Researcher: The target is a DUF7344 domain-containing protein from Natronoarchaeum. Its site consists mostly of helices and loops, mixing acidic and hydrophobic side chains.

The target sequence: MVGTTTDTAAIAPLAHERRRTVLRRLREYGMPMTLADLADEVVGSENDEPVPELSGEEVTRVAARLHHVDLPKLAEAGFLTYDLQTNVVRLSERGETFDYETIPMAMP

The starting nanobody: QVQLVESGGGLVQPGGSLRLSCAASGFTFSESAMYWVRQAPGKGPEWLSHMFALNNGKKYTDSVKGRFTISRDNAKNTLYLQMNSLKPDDTAVYYCVARVDGDPIKRYWGQGTQVTVSS

Modeller: All structures here are computed, as are the binding outcomes judged from them; nothing is measured. Numbering runs sequentially along each chain, without an antibody scheme.

Researcher: Which direction does binding move with Asp103Val, in CDR3?

Modeller: Upward, in the prediction, so this becomes the current lead. Neither side chain contacts the target steadily, suggesting an indirect effect. The pose shifts: binder Val37 meets target Pro52, binder Arg99 rests against target Asp40, and the backbone of binder Ile105 hydrogen-bonds to target Thr60.

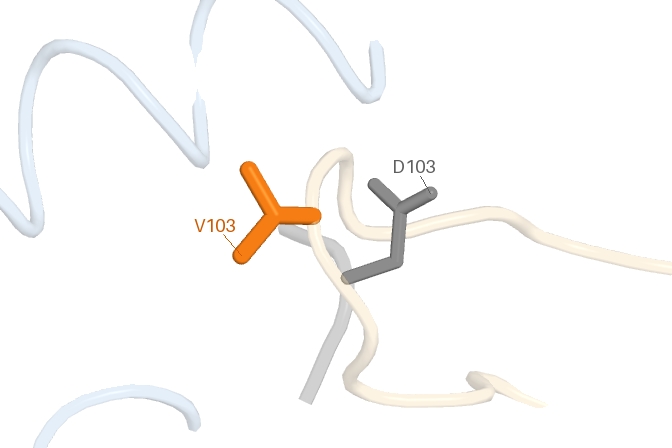
Asp103Val, with the old side chain gray and the new orange; target residues, blue elsewhere, are too distant to appear. Each close-up shows one of several predicted models, with close polar atoms joined by dashes; only those that persist from model to model count as bonds in the text.

Researcher: Does Arg99Tyr + Arg107His, both in CDR3, gain or lose affinity?

Modeller: It loses much of its predicted affinity. Binder Arg99 forms salt bridges with target Asp37 and Asp40, and binder Arg107 with that same Asp40. In a shifted pose, the tyrosine lies against target Val59 and the histidine only grazes the surface. Losing the charge pairing probably hurts.

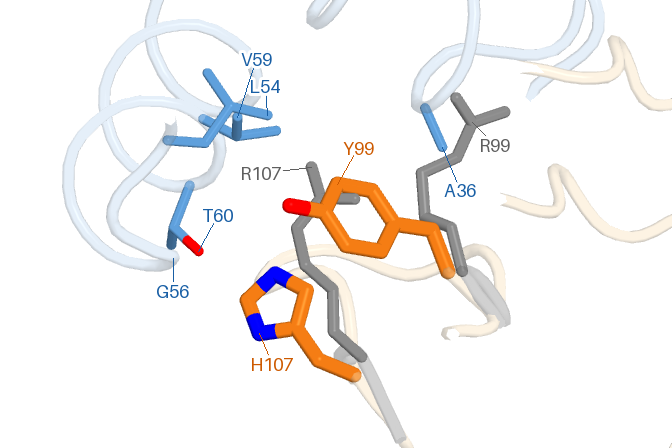
Arg99Tyr + Arg107His near target Ala36, Gly56, Val59 and Thr60.

Researcher: Could Phe52Trp + Arg99Lys give a tighter hold?

Modeller: No, a far looser one is predicted. Lysine keeps the salt bridges to target Asp37 and Asp40. In CDR2, phenylalanine touches target Tyr29, Met33, Asp37 and Glu41, and tryptophan misses only Glu41. These modest changes don't explain so large a loss.

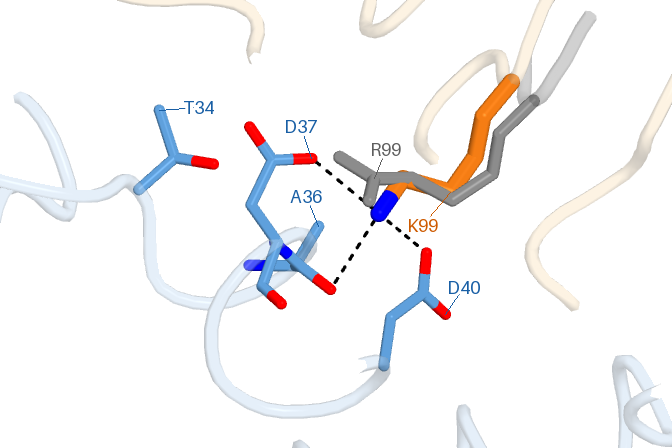
Arg99Lys beside target Thr34, Ala36, Asp37 and Asp40.

Researcher: Which way does binding go with Phe52Val + Arg99Leu?

Modeller: Downward, as modelled. The shorter valine no longer reaches target Met33 or Glu41, and leucine touches target Asp40 but cannot form salt bridges. Either loss could be responsible.

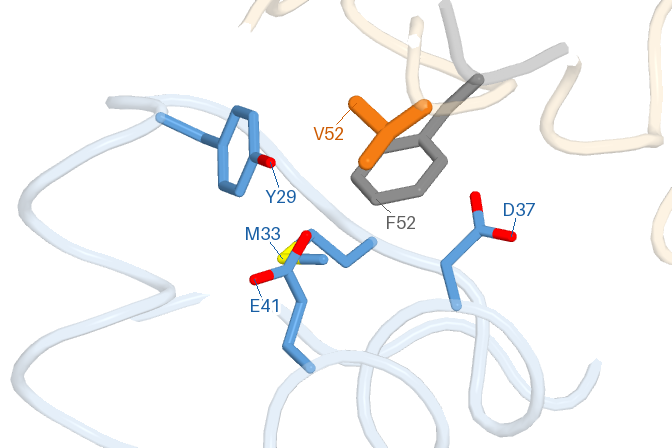
Phe52Val with target Tyr29, Met33, Asp37 and Glu41.

Researcher: Is affinity gained or lost with Tyr35Leu + Phe52Glu?

Modeller: Lost, by a wide computed margin. In CDR1, leucine gives up tyrosine's hydrogen bond to target Asp40 and has no stable contact. Glutamate hydrogen-bonds to target Tyr29 but sits near target Glu41, where repulsion is likely. The pose also moves.

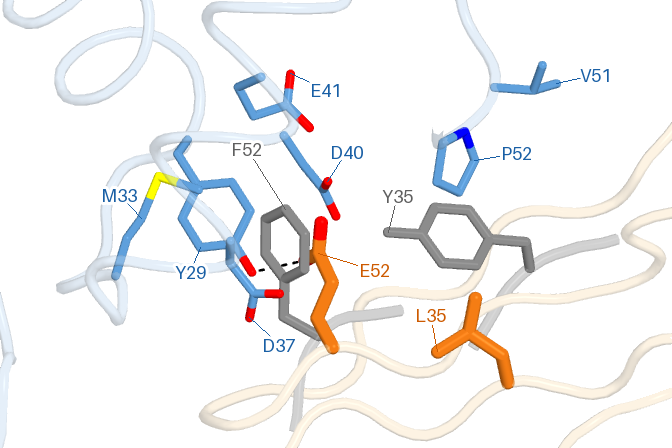
Tyr35Leu + Phe52Glu among target Tyr29, Asp37, Asp40 and Glu41.

Researcher: Could Phe52Asn + Asp101Gly tighten the hold?

Modeller: No, the expected hold is much looser. Of phenylalanine's target partners, asparagine keeps only Asp37, and the CDR3 glycine nearly loses aspartate's contact with target Ala36. Both reduce packing, a plausible cause.

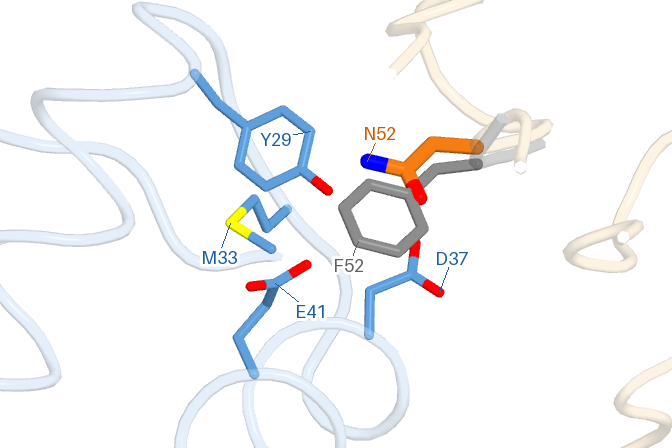
Phe52Asn facing target Tyr29, Met33, Asp37 and Glu41.

Researcher: Where does binding move with Val97Pro + Asp101Asn, in CDR3?

Modeller: Downward, by prediction. Valine has no lasting target contact here, and proline just brushes target Pro52. Asparagine scarcely reaches target Ala36. Proline might strain the loop's base, but this step doesn't separate the swaps.

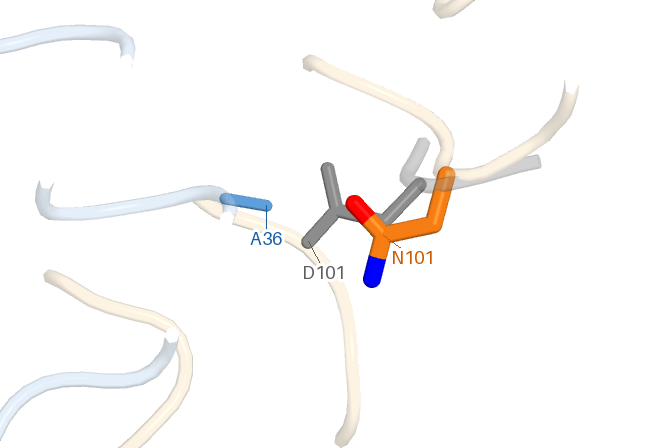
Asp101Asn next to target Ala36.

Researcher: Does Leu54His + Asp101Gln gain or lose affinity?

Modeller: Predicted affinity falls sharply. The binder's Leu54, in CDR2, nestles among target Pro32, Met33, Thr34 and Val88. The more polar histidine loses the first two, and glutamine only skims target Ala36. Poorer hydrophobic packing may contribute.

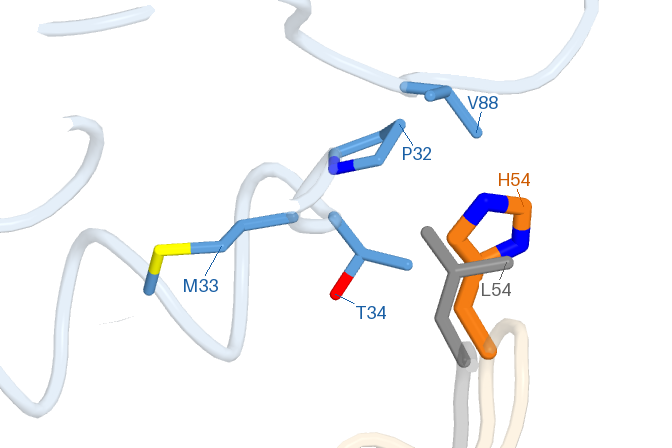
Leu54His with target Pro32, Met33, Thr34 and Val88.

Researcher: Might Leu54Ile + Arg99Trp hold more tightly?

Modeller: No, far more loosely in the prediction, with no reliable pose from which to read new contacts. Tryptophan cannot replace arginine's salt bridges to target Asp37 and Asp40, though isoleucine could also be at fault.

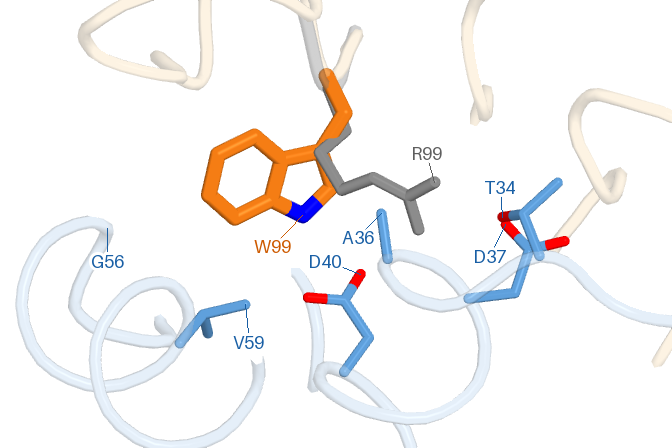
Arg99Trp overlaid on the earlier pose, near target Ala36, Asp37 and Asp40.

Researcher: Which direction does Tyr35Trp + Phe52Leu take binding?

Modeller: Nowhere; predicted binding stays about flat, and the current lead stands. Tryptophan loses the hydrogen bond to target Asp40 but lies against target Val51 and Pro52. Leucine keeps target Tyr29, Met33 and Asp37, trading Glu41 for Met31. New hydrophobic contacts may offset the losses.

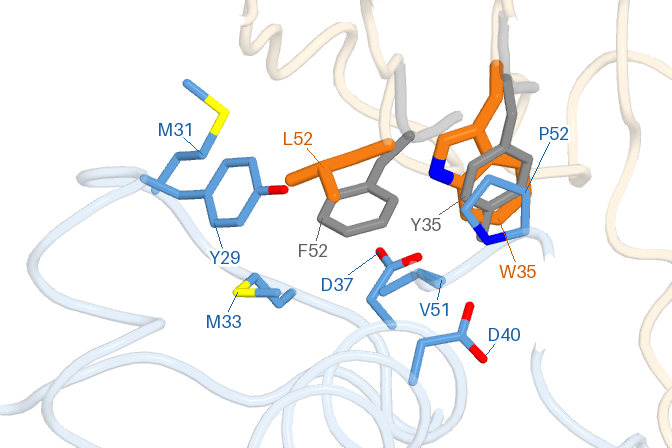
Tyr35Trp + Phe52Leu with target Tyr29, Met31, Met33, Asp40, Val51 and Pro52.

Researcher: Does affinity rise or fall with Phe52Ala + Lys59Tyr, in CDR2?

Modeller: It falls steeply, as computed. Alanine surrenders nearly all of the ring's packing. Tyrosine retains lysine's contact with target Tyr29 but forfeits salt bridges to target Glu28 and Glu41. Both losses could matter.

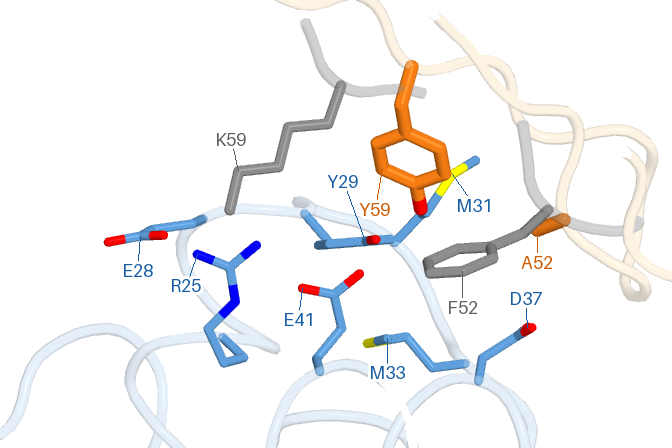
Phe52Ala + Lys59Tyr near target Glu28, Tyr29, Met33, Asp37 and Glu41.

Researcher: Could Phe52Tyr + Pro104Ile give a tighter hold?

Modeller: Yes, a tighter hold is predicted, and both swaps join the current lead. Tyrosine preserves the ring's packing and adds a hydrogen bond to target Glu41. In CDR3, isoleucine, like proline, only grazes target Thr60. The hydroxyl suits this acidic patch, but its contribution isn't isolated.

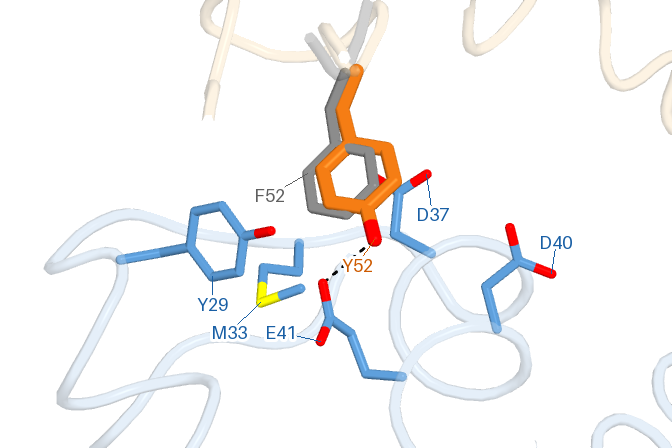
Phe52Tyr among target Tyr29, Met33, Asp37, Asp40 and Glu41.

Researcher: Which way does binding move with Tyr35Ile + Tyr52Trp?

Modeller: Far downward, in the model. Isoleucine touches target Val51 and Pro52, and tryptophan keeps most of the ring's contacts, but the hydrogen bonds to target Asp40 and Glu41 disappear. Binder Lys59 also loses its salt bridge to target Glu28. Contacts gained elsewhere apparently don't compensate.

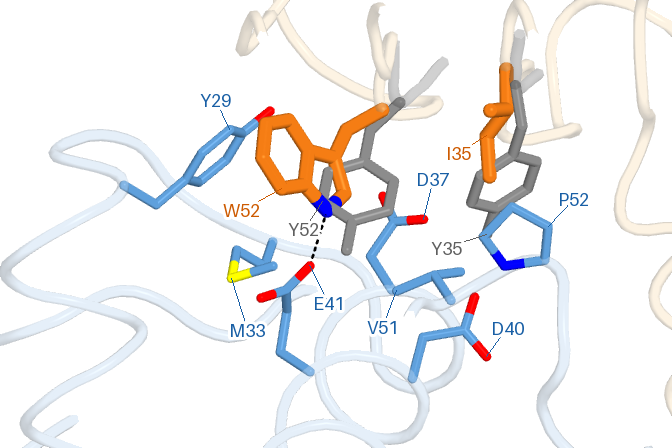
Tyr35Ile + Tyr52Trp with target Tyr29, Asp40, Glu41, Val51 and Pro52.

Researcher: Does Gly57Val + Arg107Tyr gain or lose affinity?

Modeller: It gains predicted affinity and becomes the current lead. In CDR2, valine packs against target Tyr29, which glycine hardly reaches. Tyrosine exchanges arginine's salt bridge with target Asp40 for a hydrogen bond, and extends packing from target Leu54 to Ser55, Gly56 and Val59. Binder Tyr52 also gains a hydrogen bond to target Asp40. Broader packing from either swap may explain the gain.

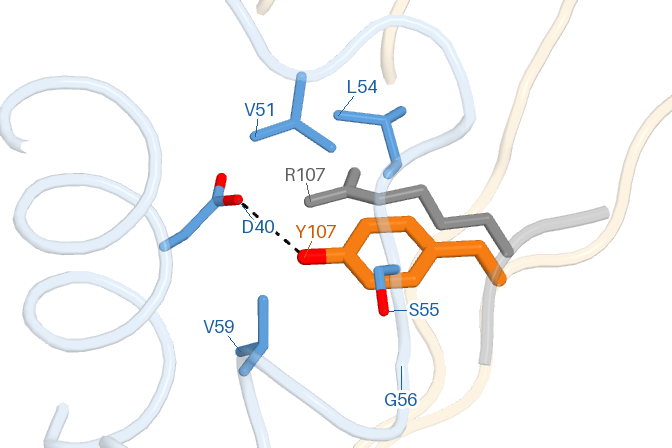
Arg107Tyr beside target Asp40, Leu54, Ser55, Gly56 and Val59.

Researcher: Could Tyr52Arg strengthen the hold?

Modeller: No, the modelled hold loosens. Arginine forms salt bridges with target Asp37, Asp40 and Glu41, yet abandons target Tyr29 and Met33. This single swap suggests that packing matters more here than added charge pairing.

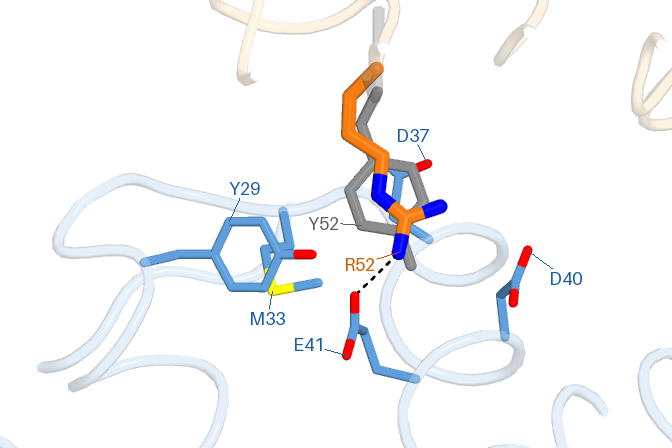
Tyr52Arg with target Tyr29, Met33, Asp37, Asp40 and Glu41.

Researcher: Where does Asn55Tyr + Ile105Glu send binding?

Modeller: Downward, the prediction says. In CDR2, tyrosine touches target Met31 and Pro32 but loses asparagine's hydrogen bond to the latter's backbone. In CDR3, glutamate keeps the backbone bond to target Thr60 and contact with Val59, while trading target Ala36 for Gly56. The lost bond or a charge among nonpolar neighbours could be the cost.

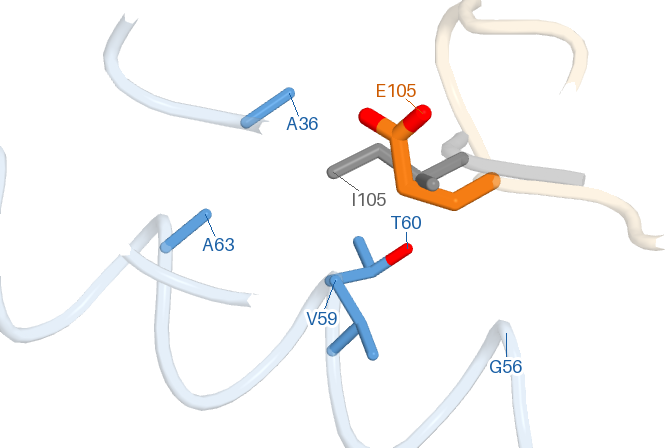
Ile105Glu near target Ala36, Gly56, Val59 and Thr60.

Researcher: Is affinity gained or lost with Tyr35Asp?

Modeller: A large loss is predicted. Tyrosine both packs against and hydrogen-bonds to target Asp40, whereas aspartate merely brushes target Leu54. Binder His50 and Tyr52 also lose contact with target Tyr29. A short, negative side chain seems ill suited to this acidic surface.

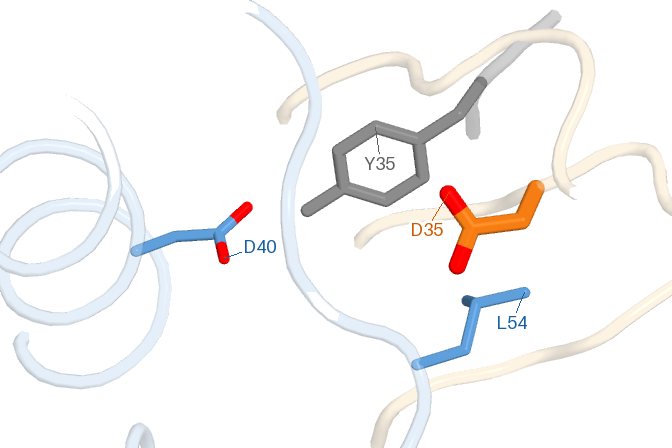
Tyr35Asp with target Asp40 and Leu54.

Researcher: Which design is best overall?

Modeller: The one carrying Phe52Tyr + Gly57Val + Asp103Val + Pro104Ile + Arg107Tyr. It is predicted to bind far better than the start, with a confidently modelled interface.

Its sequence: QVQLVESGGGLVQPGGSLRLSCAASGFTFSESAMYWVRQAPGKGPEWLSHMYALNNVKKYTDSVKGRFTISRDNAKNTLYLQMNSLKPDDTAVYYCVARVDGVIIKYYWGQGTQVTVSS

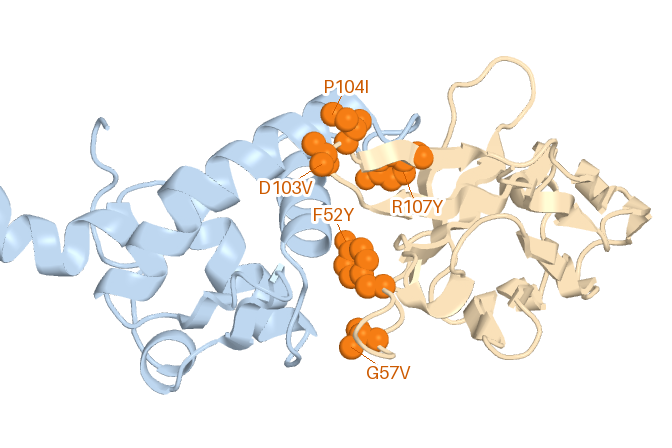
The final complex, with the target pale blue, the binder pale orange and the changed side chains as orange spheres.

Researcher: What does this target want from a binder?

Modeller: The predictions favor side chains that hydrogen-bond to target Asp40 and Glu41 while packing against the surface, as binder Tyr35, Tyr52 and Tyr107 do between them. They also favor keeping binder Arg99 paired with target Asp37 and Asp40: every variant replacing it fares worse, although each carries another swap.

Around that core, they favor hydrophobic side chains at binder positions 54, 57 and 105, and Asn55 bonding to the target's backbone, again on evidence from paired swaps. Binder Val103 is preferred to aspartate despite having no steady contact.

They disfavor aspartate at binder position 35 and arginine at 52 and, less certainly, small side chains or tryptophan at 52 and glutamate at 52 or 105. Even on this acidic site, extra salt bridges don't necessarily repay lost packing.